Designing a nanobody against a DUF1508 domain-containing protein

The target is a DUF1508 domain-containing protein from Micromonosporaceae: MTRVLPSPTELQWAFDEANKEAVGVAPGWFRAWPTAGEKWSVVNVRGATQIIVNHSREDDRHPNSWTVRALFGSHAVELRVGPYDTKEEATLVAQAVLSVAYAEIPR

The starting nanobody, numbered sequentially along its chain, is: QVQLQESGGGLVQAGGSLRLSCAASGRTSSIFKMGWFRKAPGKEREFVAAINLDYGSTYYADSVKGRFAFSRDNAKNTVYLQMNSLKPEDTAVYYCVAIDLFESSDSEVYLAPYWGQGTQVTVSS

Predicted complex (target, then binder):
Amino acid sequence: MTRVLPSPTELQWAFDEANKEAVGVAPGWFRAWPTAGEKWSVVNVRGATQIIVNHSREDDRHPNSWTVRALFGSHAVELRVGPYDTKEEATLVAQAVLSVAYAEIPR
Amino acid sequence: QVQLQESGGGLVQAGGSLRLSCAASGRTSSIFKMGWFRKAPGKEREFVAAINLDYGSTYYADSVKGRFAFSRDNAKNTVYLQMNSLKPEDTAVYYCVAIDLFESSDSEVYLAPYWGQGTQVTVSS
Repeated sequence: MTRVLPSPTELQWAFDEANKEAVGVAPGWFRAWPTAGEKWSVVNVRGATQIIVNHSREDDRHPNSWTVRALFGSHAVELRVGPYDTKEEATLVAQAVLSVAYAEIPR
Repeated sequence: QVQLQESGGGLVQAGGSLRLSCAASGRTSSIFKMGWFRKAPGKEREFVAAINLDYGSTYYADSVKGRFAFSRDNAKNTVYLQMNSLKPEDTAVYYCVAIDLFESSDSEVYLAPYWGQGTQVTVSS
């Protein structure tokens, strides 16, 4: 994962991806895919214990792709960023999600 | 897997300076970002400063820009926040954060924030 450093262009792209799904005036809120019984979901990533990048399964919402999830204890919530074709893309966006969530404000 | 220890807080007169330290231990080779946040009573935790360890670039909240400076030692296990021209508004508990990136398998990557316990900074007028 840390073998090749991302370019400044790749970092900006990842930040833009994260910001598309950031919501509200308070930092940390992101749109997420709904869980069973919900039509809309937003979660505060500042409350997550981890961000997880996973390769999806054939029967998932976004098959054969890389998704970004926020983990709250034992429960994972898929964020609406992505999905992405590569692990590297998804990982860059996951890093950017944390940066946005913790109010590292880019220009 | 990563433990952070802040130090260097204390009481200082307005206009004074303090230097905060954050020492990281444990599995530190996969940390890609470190930073400082602060929490004052009655306020939400706010971003202060961060460094991207891959590029060395630093970022500052507007309220501290020009007054605070981020640095690190050669071992990259310790980061510092030099705080100059301190104001009463800077009074807060300052927390160090490190973002670890861990590939647990070919199909799974975890990013985990680790937080220190905080160090109190009090700026008297």

Every structure here is modelled, and every verdict on binding is a prediction rather than a measurement.

Does A112Y reduce the binder's predicted hold on the target? Yes, the hold is reduced. In the binder's CDR3, Ala112 only grazes the target's Thr49 and Gln50. Tyrosine packs against Gln50, so the contacts alone do not explain the loss. The starting nanobody remains the working design.

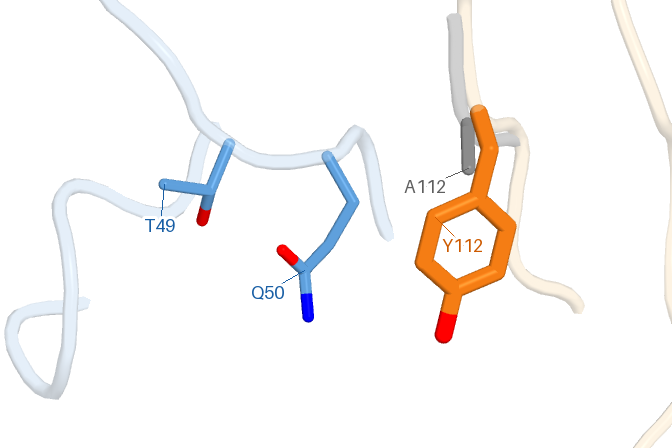
A112Y beside target Thr49 and Gln50, with the old side chain gray, the new one orange and target residues blue. Here and below, any dashes link polar atoms that lie close in one sampled model; some don't hold up in repeat predictions, and the text doesn't count them.

Is Y55F predicted to improve on the working design? No, the two are roughly equal, and tyrosine stays. In CDR2, Tyr55 hydrogen-bonds to the backbone of target Pro6 and rests against Pro6 and Leu11. Phenylalanine lacks the hydroxyl and leans on target Leu5 instead, which suggests the hydrogen bond is dispensable.

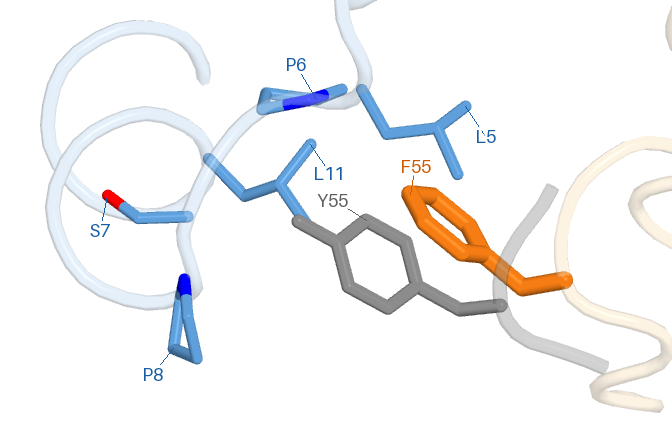
Y55F with target Leu5, Pro6, Ser7, Pro8 and Leu11.

Does Y59V favour or disfavour predicted binding? It favours binding, and this becomes the working design. Tyr59, in CDR2, has no steady contact with the target, and valine merely brushes target Glu104. So faint a contact does little to explain the gain.

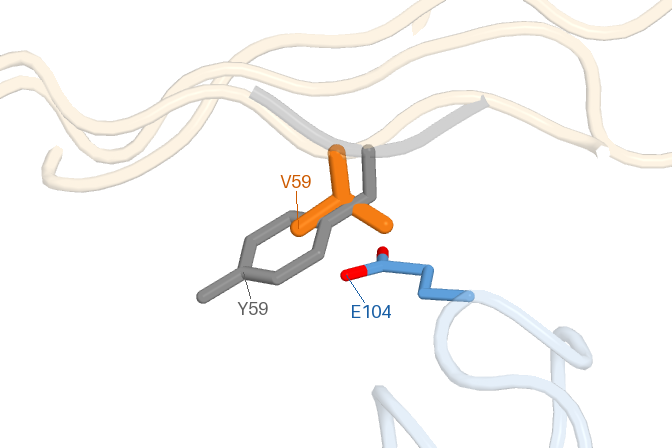
Y59V near target Glu104.

Is D106S bad news for predicted binding? Yes, it is, and aspartate stays. The backbone of CDR3's Asp106 hydrogen-bonds to target Lys87, whereas serine keeps no steady contact. The binder's Glu108 and Pro113 gain packing on target Asn54 and Tyr102, but its Tyr55 leaves Pro6 and Leu11. Since serine has the same backbone, aspartate may help by positioning the loop.

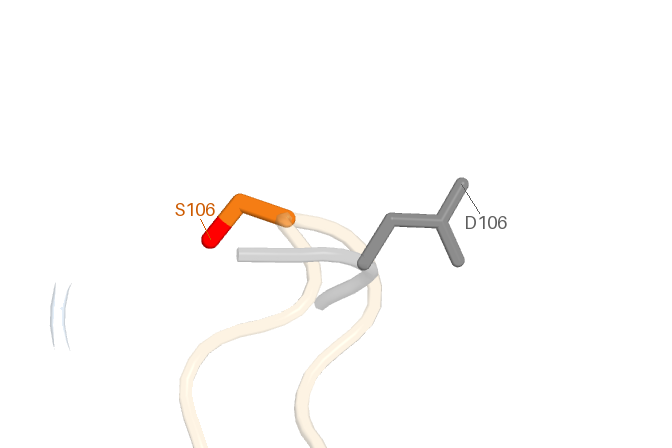
D106S, with the old binder laid onto the new pose and no target residue near enough to draw.

How would Y110S change the binder's modelled engagement with the target? It leaves engagement about the same and is not adopted. Tyr110, in CDR3, lies against Gln50 and Ile52 on a target strand. Serine trades that packing for a hydrogen bond to Gln50, so the ring appears optional.

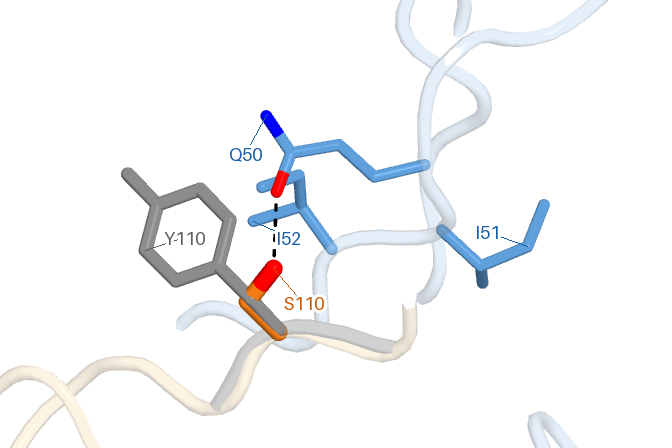
Y110S with target Gln50, Ile51 and Ile52.

Does Y110P loosen the predicted hold? Yes, greatly, and it is dropped. Tyrosine's packing on target Gln50 and Ile52 gives way to a complex that cannot be modelled with confidence. The binder's flanking Val109 and Leu111 pair their backbones with the target strand, and proline, rigid and lacking an amide hydrogen, probably disturbs that pairing.

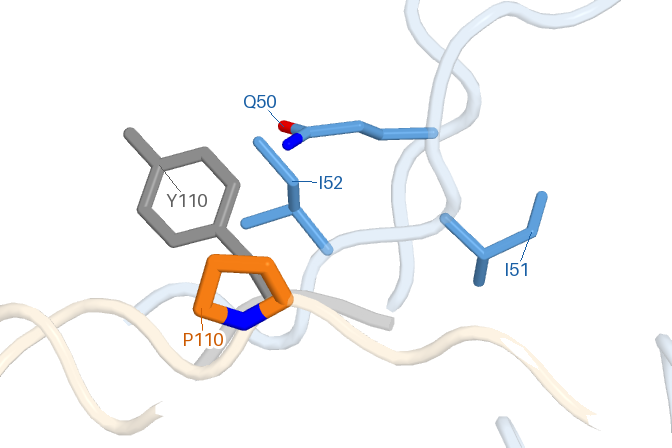
Y110P with target Gln50, Ile51 and Ile52.

Is Y110M a predicted improvement on the working design? No, it is roughly equal, and tyrosine stays. Methionine only skims target Gln50, Ile51 and Ile52, again suggesting that close packing here matters little.

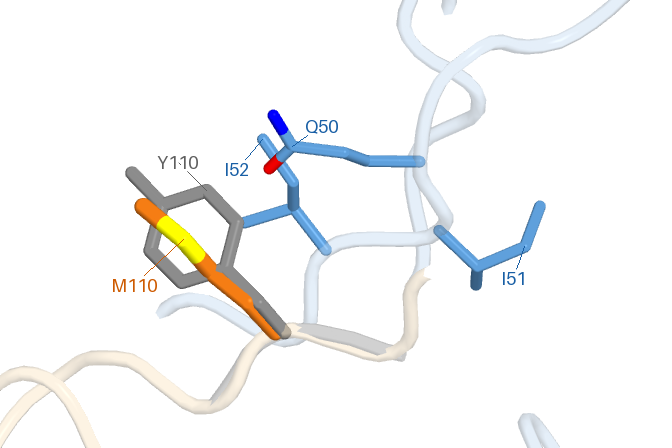
Y110M with target Gln50, Ile51 and Ile52.

Is L111W expected to favour or disfavour binding? It strongly disfavours binding and is discarded. CDR3's Leu111 forms a backbone hydrogen bond with target Ile51 while its side chain nestles against Ala94, Gln95 and Leu98 on a helix. Tryptophan yields no reliable binding geometry, probably because it overfills the space between strand and helix.

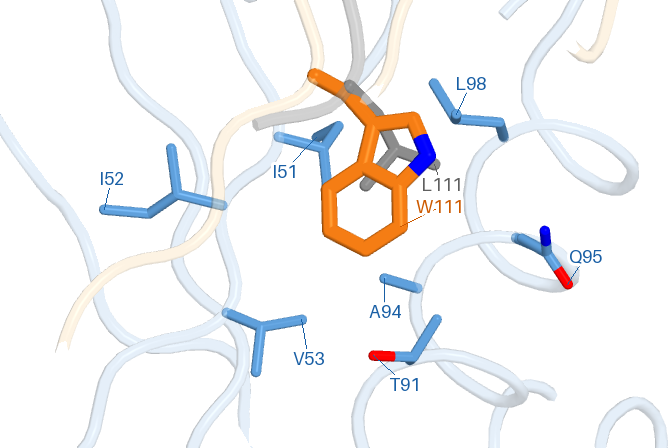
L111W among target Ile51, Ile52, Val53, Thr91, Ala94, Gln95 and Leu98.

Does S107Y spell bad news for computed binding? Yes, so serine stays. Ser107, in CDR3, pairs its backbone with target His55; tyrosine keeps that bond and adds packing on His55. The binder's Ile99, Ala112 and Pro113 also gain contacts, while its framework Phe47 leaves target Glu104. The ring may shift the whole binder, and the extra contact brings no net benefit.

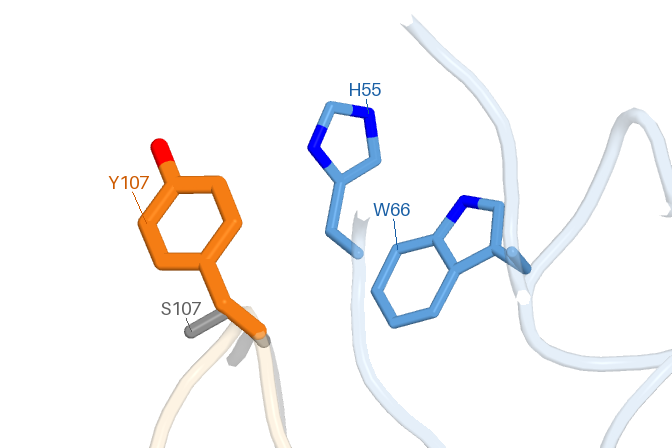
S107Y with target His55 and Trp66.

What would V109W do to predicted engagement? It weakens engagement sharply and is set aside. CDR3's Val109 bonds backbone to backbone with target Val53 and packs against Lys87. With tryptophan, the binder finds no dependable placement; the large ring plausibly crowds the paired strands apart.

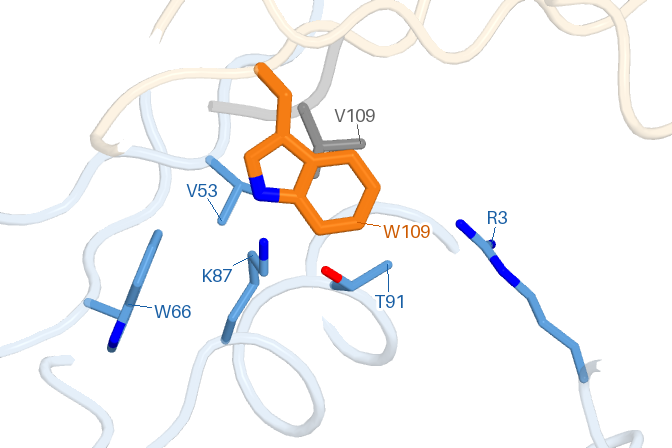
V109W among target Arg3, Val53, Trp66, Lys87 and Thr91.

Does L111F reduce the modelled hold? Yes, severely, so leucine stays. In place of leucine's fit between target Ile51 and the helix, there is again no trustworthy model of the complex. Even the smaller aromatic side chain seems too broad or rigid for this space.

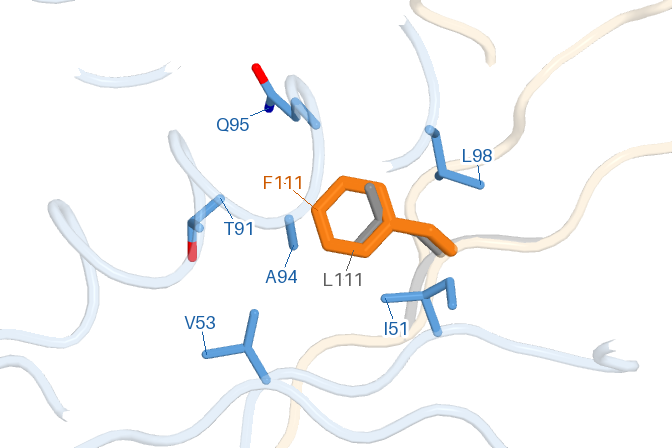
L111F among target Ile51, Val53, Thr91, Ala94, Gln95 and Leu98.

Is Y55L predicted to surpass the working design? Yes, it is an improvement and is carried forward. Tyr55 at this stage packs on target Leu5, Pro6 and Leu11. Leucine keeps only Leu5, while the binder's Val59 gains target Pro106. Since phenylalanine made little difference, a smaller, nonaromatic side chain may let CDR2 settle better against this hydrophobic patch.

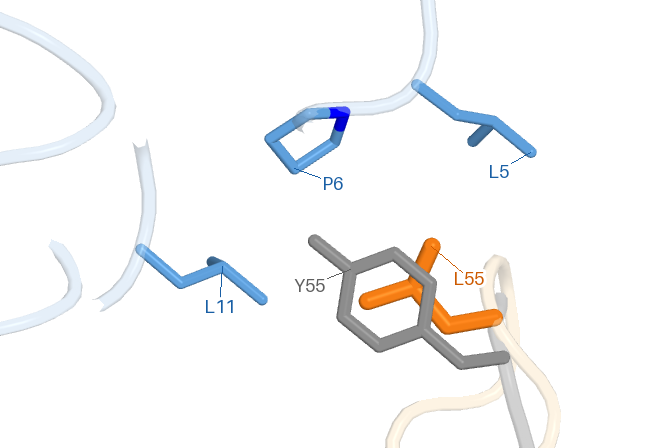
Y55L with target Leu5, Pro6 and Leu11.

Does E103S favour predicted binding or work against it? It works heavily against it, and glutamate stays. CDR3's Glu103 forms a salt bridge with target Lys87 and packs against both that lysine and Met1. Serine, short and uncharged, leaves the binder's placement uncertain, suggesting that the charge pair anchors the loop.

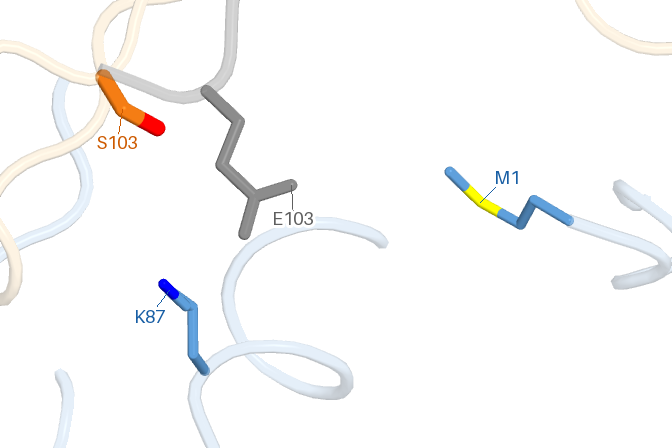
E103S with target Met1 and Lys87.

Is F32M bad news for modelled binding? It is neither good nor bad, and is not kept. Phe32, in CDR1, rests on Gln95 of the target helix. Methionine does the same, so a flexible nonpolar chain can apparently stand in for the ring.

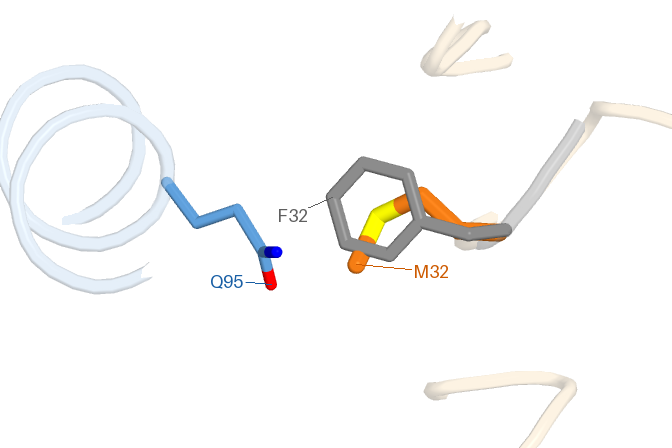
F32M beside target Gln95.

How does F32Y alter predicted engagement? It strengthens engagement and joins the working design. Tyrosine still rests on target Gln95. The binder's Ile99 gains packing on target Leu98, while Val59 leaves target Pro106 and Glu108 loses a hydrogen bond to target Asn54. The hydroxyl shows no bond of its own, so the gain may reflect a small change in seating.

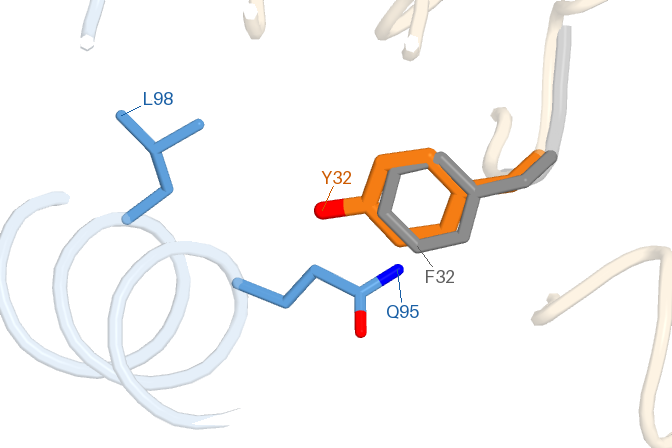
F32Y with target Gln95 and Leu98.

Would Y110R lessen the predicted hold? Yes, by a wide margin, and tyrosine stays. Arginine keeps tyrosine's packing on target Ile52 and hydrogen-bonds to Gln50. The binder's Glu108 and Pro113 gain contacts, but its Lys33 loses a hydrogen bond to target Ser99. Since serine and methionine were tolerated, positive charge may be the problem.

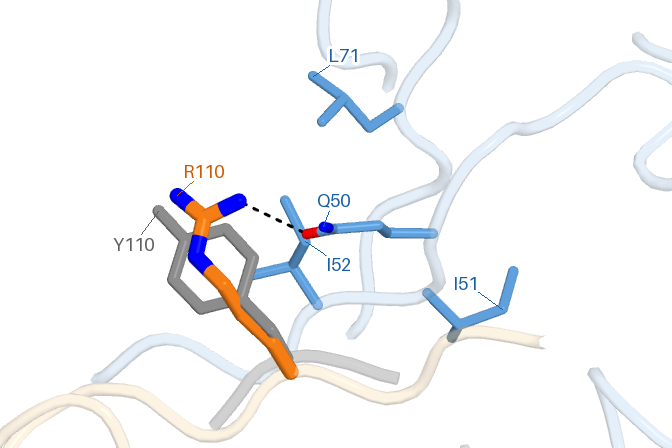
Y110R with target Gln50, Ile51, Ile52 and Leu71.

Is K33I a predicted advance on the working design? No, it is a large step backward, and lysine stays. CDR1's Lys33 hydrogen-bonds to target Ser99 and both packs and forms a salt bridge with Glu104. Isoleucine only brushes target Gln95, lacking the reach and charge that this polar spot appears to need.

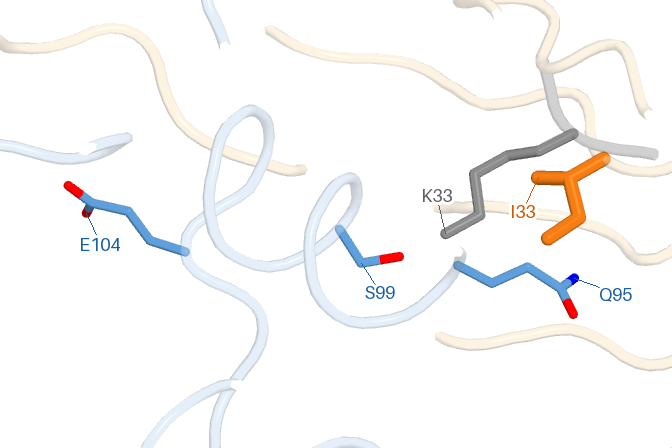
K33I with target Gln95, Ser99 and Glu104.

Does V109A favour or disfavour computed binding? It strongly disfavours binding, and valine stays. Alanine keeps the backbone bond to target Val53 but loses the packing on Lys87. The binder's Glu103, Ser105 and Glu108 gain contacts, while Lys33 loses its bond to target Ser99 and Leu101 leaves target Gln95. Taken with the tryptophan result, this suggests a site sized for valine, whose branched side chain also suits a strand.

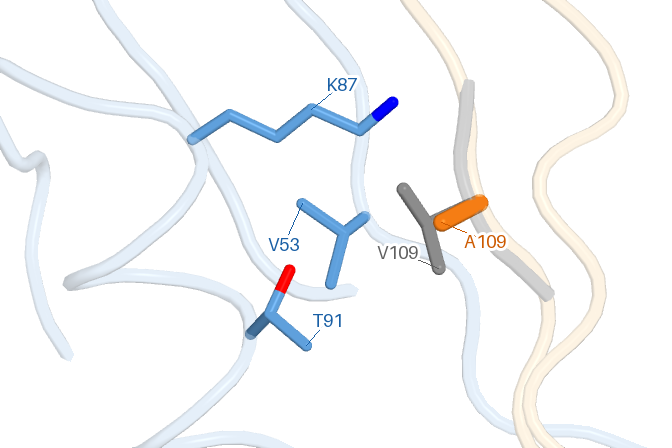
V109A with target Val53, Lys87 and Thr91.

The best design overall carries Y59V, Y55L and F32Y. It is predicted to bind far better than the starting nanobody, with a confidently modelled interface: QVQLQESGGGLVQAGGSLRLSCAASGRTSSIYKMGWFRKAPGKEREFVAAINLDLGSTVYADSVKGRFAFSRDNAKNTVYLQMNSLKPEDTAVYYCVAIDLFESSDSEVYLAPYWGQGTQVTVSS

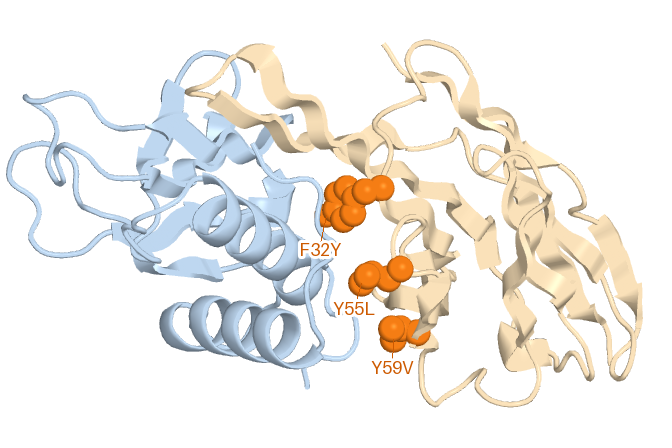
The final complex, with the target pale blue, the binder pale orange and side chains that differ from the start as orange spheres.

What, then, does this target want from a binder? The predictions favour a CDR3 whose backbone pairs with target His55, Val53 and Ile51 through binder Ser107, Val109 and Leu111. They favour valine at 109 over both alanine and tryptophan, and leucine at 111 over aromatics. They also favour two charge pairs, binder Glu103 with target Lys87 and binder Lys33 with target Glu104, along with Asp106 in the binder's loop.

Around that core, the predicted gains come from binder Tyr32 against target Gln95, Leu55 against target Leu5 and, in the final model, Leu11, and valine at 59. The framework's Phe37, Phe47 and Trp115 cover target Tyr102 to Glu104, though their importance is untested. Binder position 110 accepts tyrosine, serine or methionine, but the predictions argue against proline or arginine there, and against tyrosine at 107 or 112, even though it adds contact.